# Designing a minibinder for kinesin light chain 4

The target is kinesin light chain 4 (KLC 4) from Cladocopium goreaui.

Target sequence: MNNLAALLRQQGKLAEAEELQRKALAGRETQLGARHPATLGSINNLALVLKQQGKLDEAEGLHRRALEGRESQLGPQHPETLNSVNNLAVLLEEQGKLEEAEGLYRRALTGREGQLGPVHPDTLSSVYNLADLLEVTGSLTEAHQLYLRELRGLEELHGPEHAETRASRRNLERFQRQHGPID

Starting binder: MSDLEKEEALEAFEEAKEKLYEYLPEEEAEEIVEELEELIKEAGDFKYINIKRRLKRIVRDLDLLGQ

In silico complex, binder last:
């Protein structure tokens, strides 16, 4: 099967998902209100579909709505709020808005550290996300420290032979080979 | 929505797998592919976004090797 046929099939699934998610959002807005948790979840789901379709500006508006709603309903440090922070950061990075994405990744990391602890899986995911962005933007010393932090955290959480730990170690070794002695 | 995120991660995995075998010696590519298969098999519903990000890093690095 060639790649063009697979791409066209994926686009058809995304268009159907978009239609369904818009109907779900409209129904929940009407029945539950704009800031109800189920409505905010529908906003997030639609934004994810739109991002996958490349409709990044519309997805950004929806992610900001979900973030604002969750901040208002749950508070700025709530895990669901921090998920919205992370989702917006990922989208902004795809748009090339790297400085704002960095700020949001730092917010997600700091918040998850405080709420979940330094080695919680979601915290370590935020460590990786920030490290990967910093490598792209050339902040190599901090990226190195964060990759090492991720590895040590995963070793503590899962042990040295767990698949996530091995993937983290391989990535740190790749980083060190590509950039040479950093610190 | 975890089903859509899982489907995306699997599609990203197949792209990364194809490039790994294209650009790396077979033994090295197979080692990395087996590691990624374990990550996907062990993923809970909430880890597919992070797996996709790791796969995109791999693809990005392999594209640079192909230049």
């Amino acid at each position: 099967m060639n790649n063009l046929a697979a791409l066209l099939r994926q686009q058809g699934k995304l268009a159907e998902a978009e239609e369904l998610q818009r109907k779900a959002l409209a129904g929940r807005e009407t029945q539950l209100g704009a800031r109800h948790p189920a409505t905010l979840g529908s906003i997030n789901n639609l934004a994810l579909v739109l991002k996958q379709q490349g409709k990044l500006d519309e997805a950004e508006g929806l992610h900001r709505r979900a973030l604002e709603g969750r901040e208002s309903q749950l508070g700025p440090q709530h895990p669901e709020t921090l998920n919205s922070v992370n989702n917006l950061a990922v989208l902004l990075e795809e748009q090339g808005k790297l400085e704002e994405a960095e700020g949001l990744y730092r917010r997600a990391l700091t918040g998850r550290e405080g709420q979940l602890g330094p080695v919680h899986p979601d915290t370590l995911s935020s460590v990786y996300n920030l490290a990967d962005l910093l490598e792209v933007t050339g902040s190599l010393t901090e990226a190195h420290q964060l990759y090492l932090r991720e590895l040590r955290g995963l070793e503590e959480l899962h042990g040295p032979e767990h698949a996530e730990t091995r993937a983290s170690r391989r990535n740190l070794e790749r980083f060190q080979r590509q950039h040479g002695p950093i610190d | 929505m975890s089903d859509l995120e899982k489907e995306e991660a699997l599609e990203a995995f197949e792209e990364a797998k194809e490039k790994l075998y294209e650009y790396l010696p077979e033994e090295e590519a197979e080692e990395i592919v087996e590691e990624l298969e374990e990550l996907i098999k062990e993923a809970g519903d909430f880890k597919y976004i992070n797996i996709k990000r790791r796969l995109k890093r791999i693809v990005r690095d392999l594209d640079l090797l192909g230049q």

All structures and binding effects described here are computed predictions, not measurements.

## L39D and K47R

Each mutant is compared with the parent, the best design so far, which at first is the starting binder. Binder L39 rests against target A163 and E164, while binder K47 forms a salt bridge with that same E164. With L39D and K47R, is the binder predicted to become less sticky?

Yes, far less sticky, and the parent stays. The mutant has no reliable modelled placement, so its contacts are unknown. An aspartate beside target E164 could be repelled, though neither swap is tested alone.

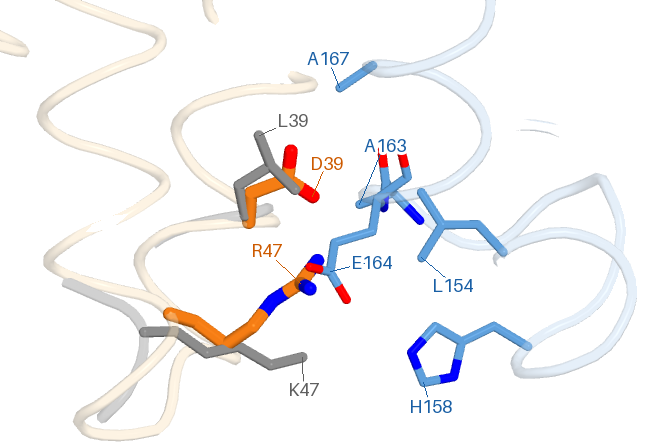
Binder swaps L39D and K47R, laid onto the parent's pose near target A163 and E164, with old side chains gray, new ones orange and target residues blue. Here and below, any dashes link polar atoms that lie close in one sampled model; a bond that most other predictions lack is treated as absent in the text.

## K47R and R54Q

Binder K47 pairs with target E164, and binder R54 lies against target Y128 and forms a salt bridge with E150. What is the call on K47R with R54Q: keep, cut or indifferent?

Cut; predicted binding worsens. Binder R47 reaches both target E150 and E164, but binder Q54 only grazes target Y128 and A167, and the salt bridge from binder E31 to target R170 disappears. The new arginine may not make up for the one removed.

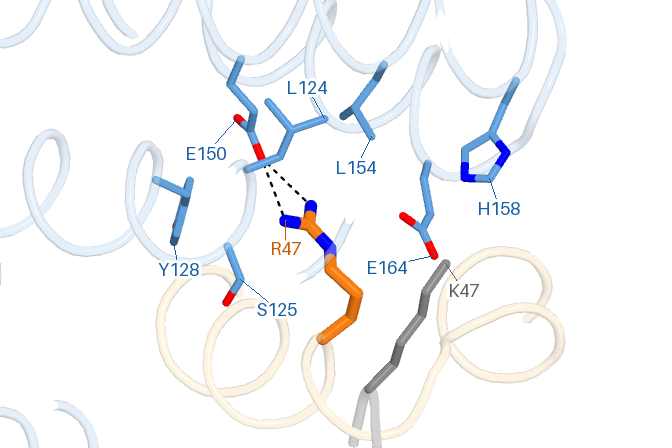
Binder swap K47R, with target Y128, E150 and E164 nearby.

## E35F and R57Y

Binder E35 sits against target R166 and A167, hydrogen-bonds to the A167 backbone and pairs with R170. Binder R57 forms salt bridges with target D132 and E135, bonds to the D132 backbone and lies along R174. In what direction, if any, would E35F and R57Y move predicted binding?

Steeply downward, so the parent stays. No dependable bound structure emerges. Both swaps put an uncharged ring where a charged side chain met opposite charges, so either could be responsible.

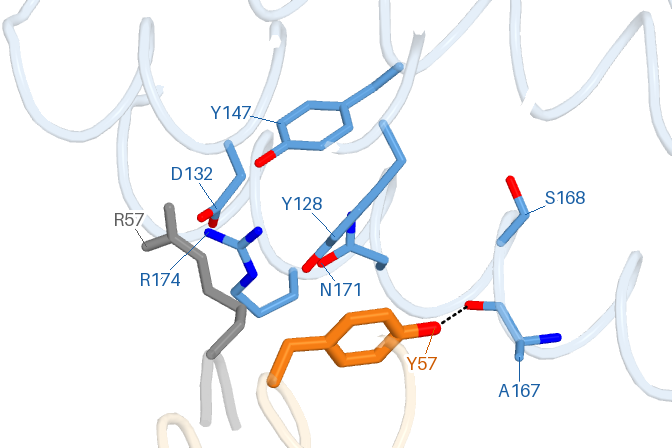
Binder swap R57Y among target Y128, D132, N171 and R174.

## R53H and R57L

Binder R53 forms salt bridges with target E93 and D132, hydrogen-bonds to Y105 and N129, and leans on Y128. Binder R57, a helical turn away, pairs with target D132 and E135. Is a colleague justified in expecting the R53H and R57L mutant to bind more poorly than the parent?

Yes, it is predicted to bind far more poorly and is dropped. Its position on the target is uncertain. Histidine is short and mostly neutral, and leucine has no charge, so together they probably leave this acidic patch without partners.

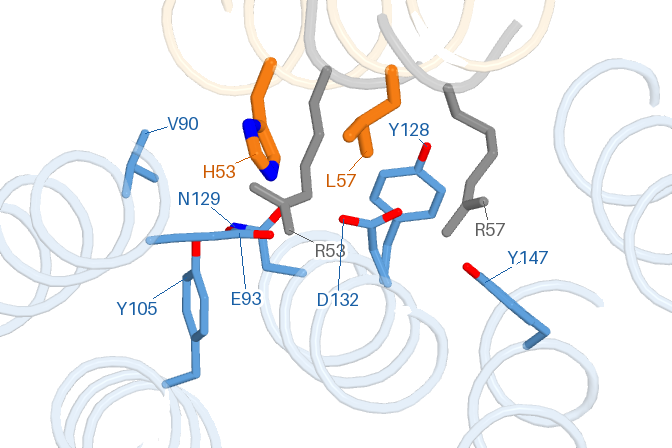
Binder swaps R53H and R57L near target E93, Y105, N129 and D132.

## M1S and F46Q

Binder M1, at the start of the chain, touches target N45. Binder F46, in the third helix, has no consistent contact with the target. Is predicted binding diminished by M1S and F46Q?

No, it is enhanced, and this mutant becomes the parent. Binder S1 makes a backbone hydrogen bond with target N45, and binder Q46 brushes target N83. Polar side chains may suit these asparagine-bearing surfaces better than greasy ones, but the gain cannot be assigned to either swap.

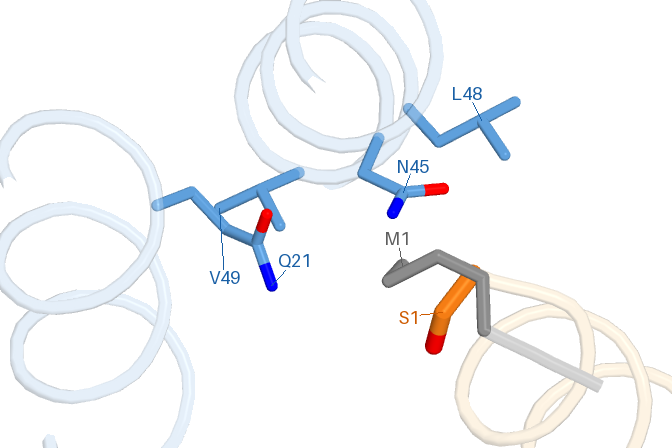
Binder swap M1S near target N45, L48 and V49.

## E42D and K52Q

Binder E42, in a loop, only skims target H162 in the new parent. Binder K52 sits close to the like charge of target K51. Do E42D and K52Q make the binder less sticky in the model?

No, it is predicted to be about equally sticky, and the parent stays. Binder D42 makes no lasting contact, binder Q52 just reaches target K51, and binder R53 loses some packing against target Y128 and D132. Any relief from repulsion seems small or is offset.

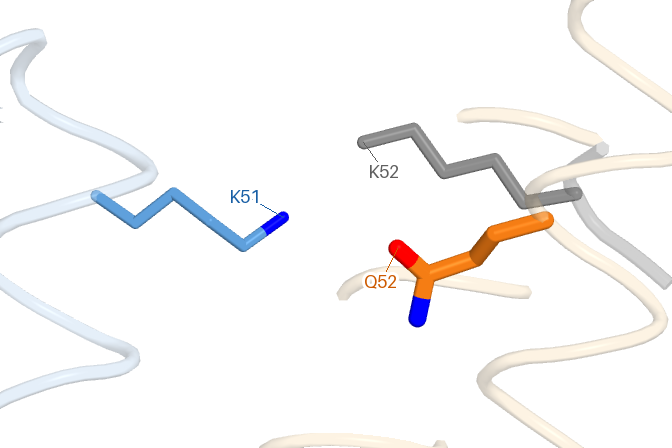
Binder swap K52Q beside target K51.

## E38L and R54N

Binder E38 rests on target A163 and forms a salt bridge with R166. Binder R54 lies against target Y128 and pairs with E150. Should E38L with R54N be kept, cut or met with indifference?

Cut; computed binding worsens greatly. The model cannot place this mutant with confidence. Each swap removes a charge that had a partner, and asparagine is probably too short to stand in for arginine, but their effects cannot be separated.

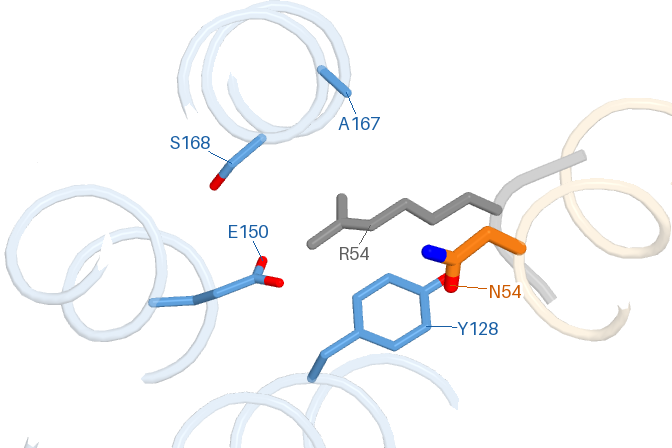
Binder swap R54N near target Y128, E150 and A167.

## I49W and R54K

Binder I49 makes only glancing contact with target N87 and V90, and binder R54 still engages target Y128 and E150. Which way, if at all, would I49W and R54K shift predicted binding?

Far downward, so the parent stays. Binder W49 settles against target V90, and binder K54 retains both the Y128 contact and the E150 salt bridge, although binder R57 no longer lies along target R174. These contacts do not explain so large a drop. Tryptophan may be too bulky here, or lysine may be a poor substitute for arginine's broad, flat tip.

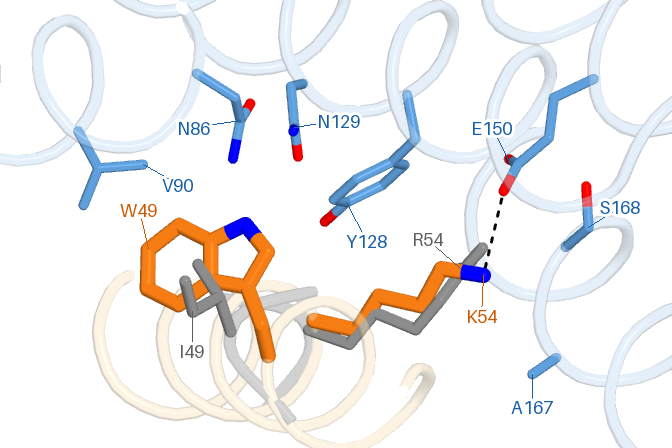
Binder swaps I49W and R54K near target V90, Y128 and E150.

## L4F and R54Q

Binder L4, in the first helix, nestles among the hydrophobic target residues L14, L48 and V49. Binder R54 has its contacts with target Y128 and E150. A colleague expects L4F with R54Q to bind more poorly than the parent; does the prediction agree?

Yes, predicted binding is far poorer, with no trustworthy bound arrangement, and the mutant is discarded. Phenylalanine may crowd a site that fits leucine. However, R54Q also appeared in an earlier setback, so L4F cannot be singled out.

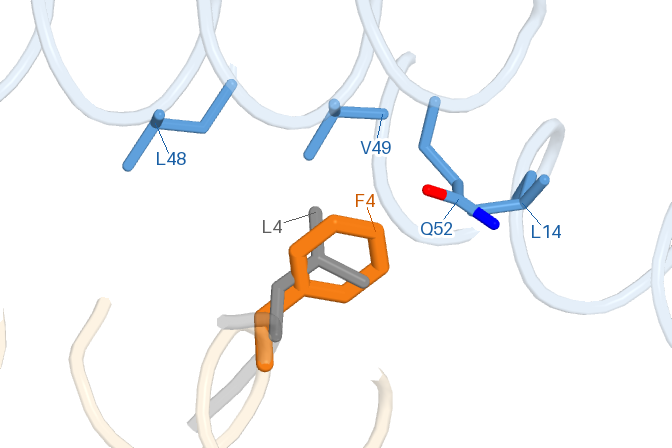
Binder swap L4F among target L14, L48, V49 and Q52.

## E5R

Binder E5, in the first helix, lies against target L48. Does the charge reversal E5R diminish computed binding?

No, it enhances it, and the mutant becomes the parent. Binder R5 still touches target L48 and now sits near the like charge of K51, which does not explain a gain. Elsewhere, binder Q46 gains a hydrogen bond to target N87 and binder E35 meets target A163, so the benefit may come from a small shift in how the binder sits.

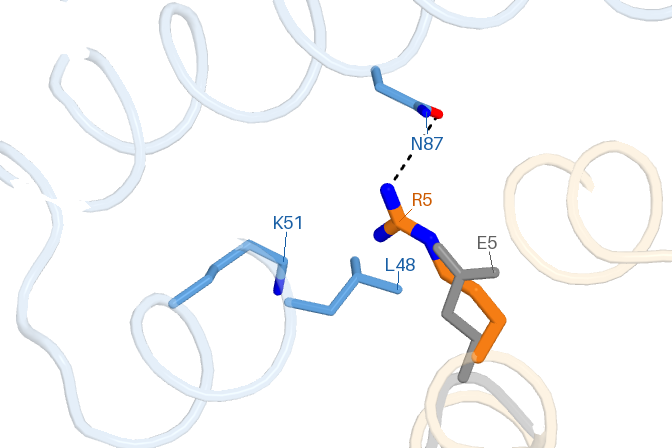
Binder swap E5R near target L48, K51 and N87.

## Y48L and R53K

Binder Y48 has no regular contact with the target. Binder R53 pairs with target E93 and D132, hydrogen-bonds to Y105 and N129, and touches Y128. With Y48L and R53K, is the binder expected to become less sticky?

No, it is predicted to become stickier, and both swaps pass into the new parent. Binder L48 also stays clear of the target, while binder K53 keeps the salt bridges but gives up the hydrogen bonds. Nearby, binder K47 bonds to target S125, binder I49 meets target V90, and binder R57 bonds to the target D132 backbone, although binder E8 and E35 lose hydrogen bonds. Positive charge at binder position 53 seems to matter more than arginine itself, and either swap might help seat the third helix.

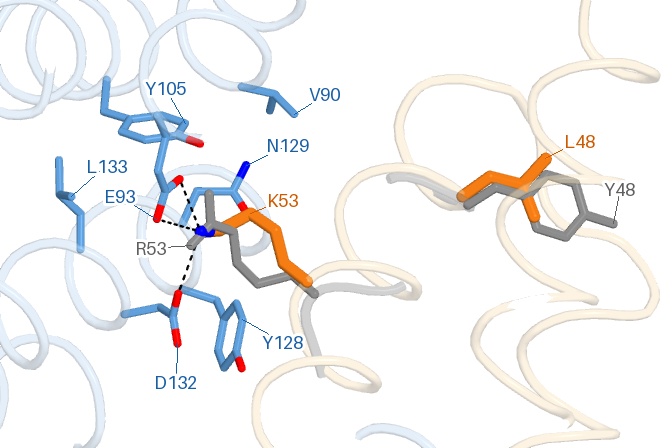
Binder swaps Y48L and R53K, with target E93, Y105, N129 and D132.

## R5L and L39A

Binder R5 touches target L48 close to K51, and binder L39 rests against target A163 and E164. What is the verdict on R5L with L39A: keep, cut or indifferent?

Indifferent; predicted binding is about flat, and the parent stays. Binder L5 keeps the contact with target L48, while binder A39 falls short of the target. Binder E31 gains a salt bridge to target R166, and binder K47 loses its bond to target S125. Unless the swaps cancel, neither arginine at binder position 5 nor leucine at 39 is essential. The earlier L39D result may therefore reflect added charge more than lost bulk.

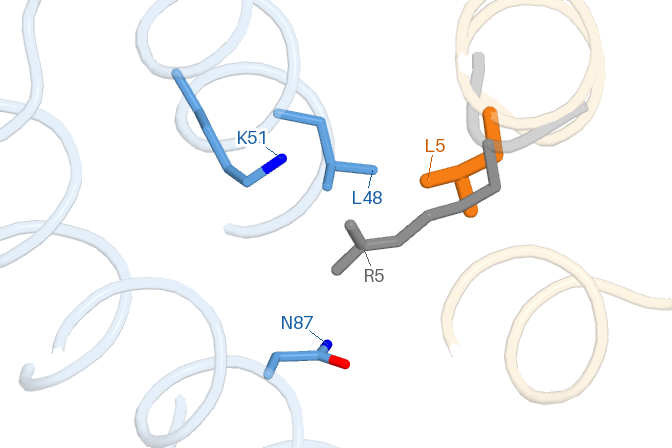
Binder swap R5L near target L48 and K51.

## E35L and D61N

Binder E35 now forms salt bridges with target R166 and R170. Binder D61 lies against target R174 and hydrogen-bonds to Q178. Where, if anywhere, would E35L and D61N move modelled binding?

Downward, so the parent stays. Binder L35 lies against target A163, R166 and A167, binder N61 preserves the aspartate's contacts, and binder K47 loses its bond to target S125. The lost salt bridges are a likely cost, consistent with the E35F mutant, though D61N also removes a negative charge near an arginine.

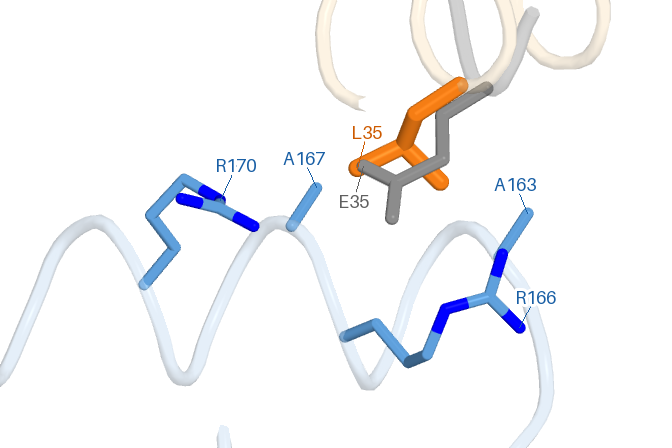
Binder swap E35L near target A163, R166, A167 and R170.

## E8P

Binder E8, within the first helix, pairs with target K51 and touches Q52. Is it true, as a colleague thinks, that E8P should bind more poorly than the parent?

Yes, the prediction sides with the colleague, and the swap is dropped. Binder P8 still touches target Q52 but cannot form the salt bridge. Binder S1 loses its bond to target N45, and binder L4 and R5 come away from target L48. Proline lacks the backbone hydrogen that a helix uses for bonding, so it probably distorts this end of the binder.

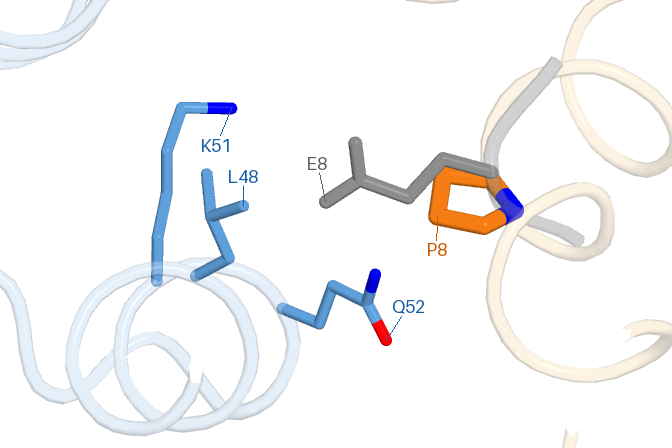
Binder swap E8P near target L48, K51 and Q52.

## E11Q

Binder E11 makes only faint contact with target Q10 in the parent. Is predicted binding diminished in the E11Q mutant?

No, it is essentially unchanged, and the parent stays. Binder Q11 makes the same faint contact, suggesting that charge matters little at this edge of the interface.

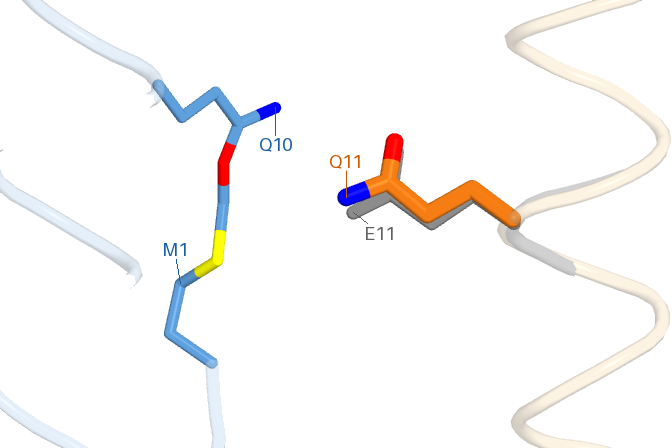
Binder swap E11Q near target M1 and Q10.

## What this target wants from a binder

The best design carries M1S, E5R, F46Q, Y48L and R53K. It has a confidently modelled interface and is predicted to bind far better than the starting binder.

Final binder: SSDLRKEEALEAFEEAKEKLYEYLPEEEAEEIVEELEELIKEAGDQKLINIKKRLKRIVRDLDLLGQ

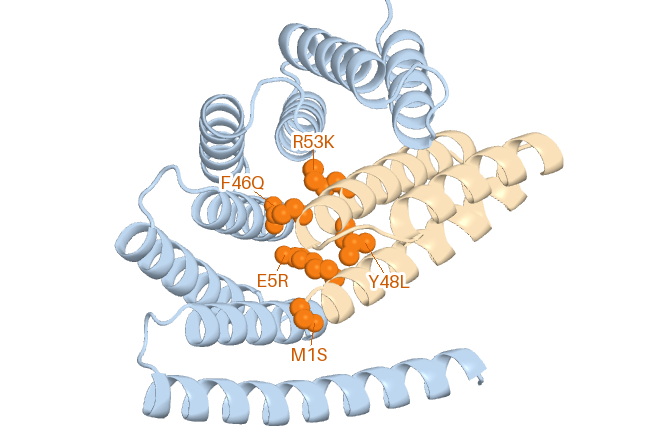
The final complex, with the target pale blue, the binder pale orange and the side chains that differ from the start as orange spheres.

The predictions favor long, positive side chains along the binder's third helix: K47 facing target E164, K53 facing E93 and D132, R54 facing Y128 and E150, and R57 facing D132 and E135. Lysine serves well at binder position 53. Every mutant that replaces R54 or R57 fares worse, though always alongside another swap. Polar binder Q46 suits the target patch of N83, N86, N87 and R112.

In the second helix, the predictions favor an acidic binder E35 opposite target R166 and R170. In the first, they favor keeping binder L4 against target L48 and V49, and binder E8 paired with target K51. Binder positions 11, 42 and 52 appear tolerant, and position 5 accepts arginine or leucine.

The modelled results argue against proline at binder position 8 and against stripping charges from the main salt bridges. Less certainly, they discourage an acid at binder position 39 and bulky aromatic rings at positions 4 and 49.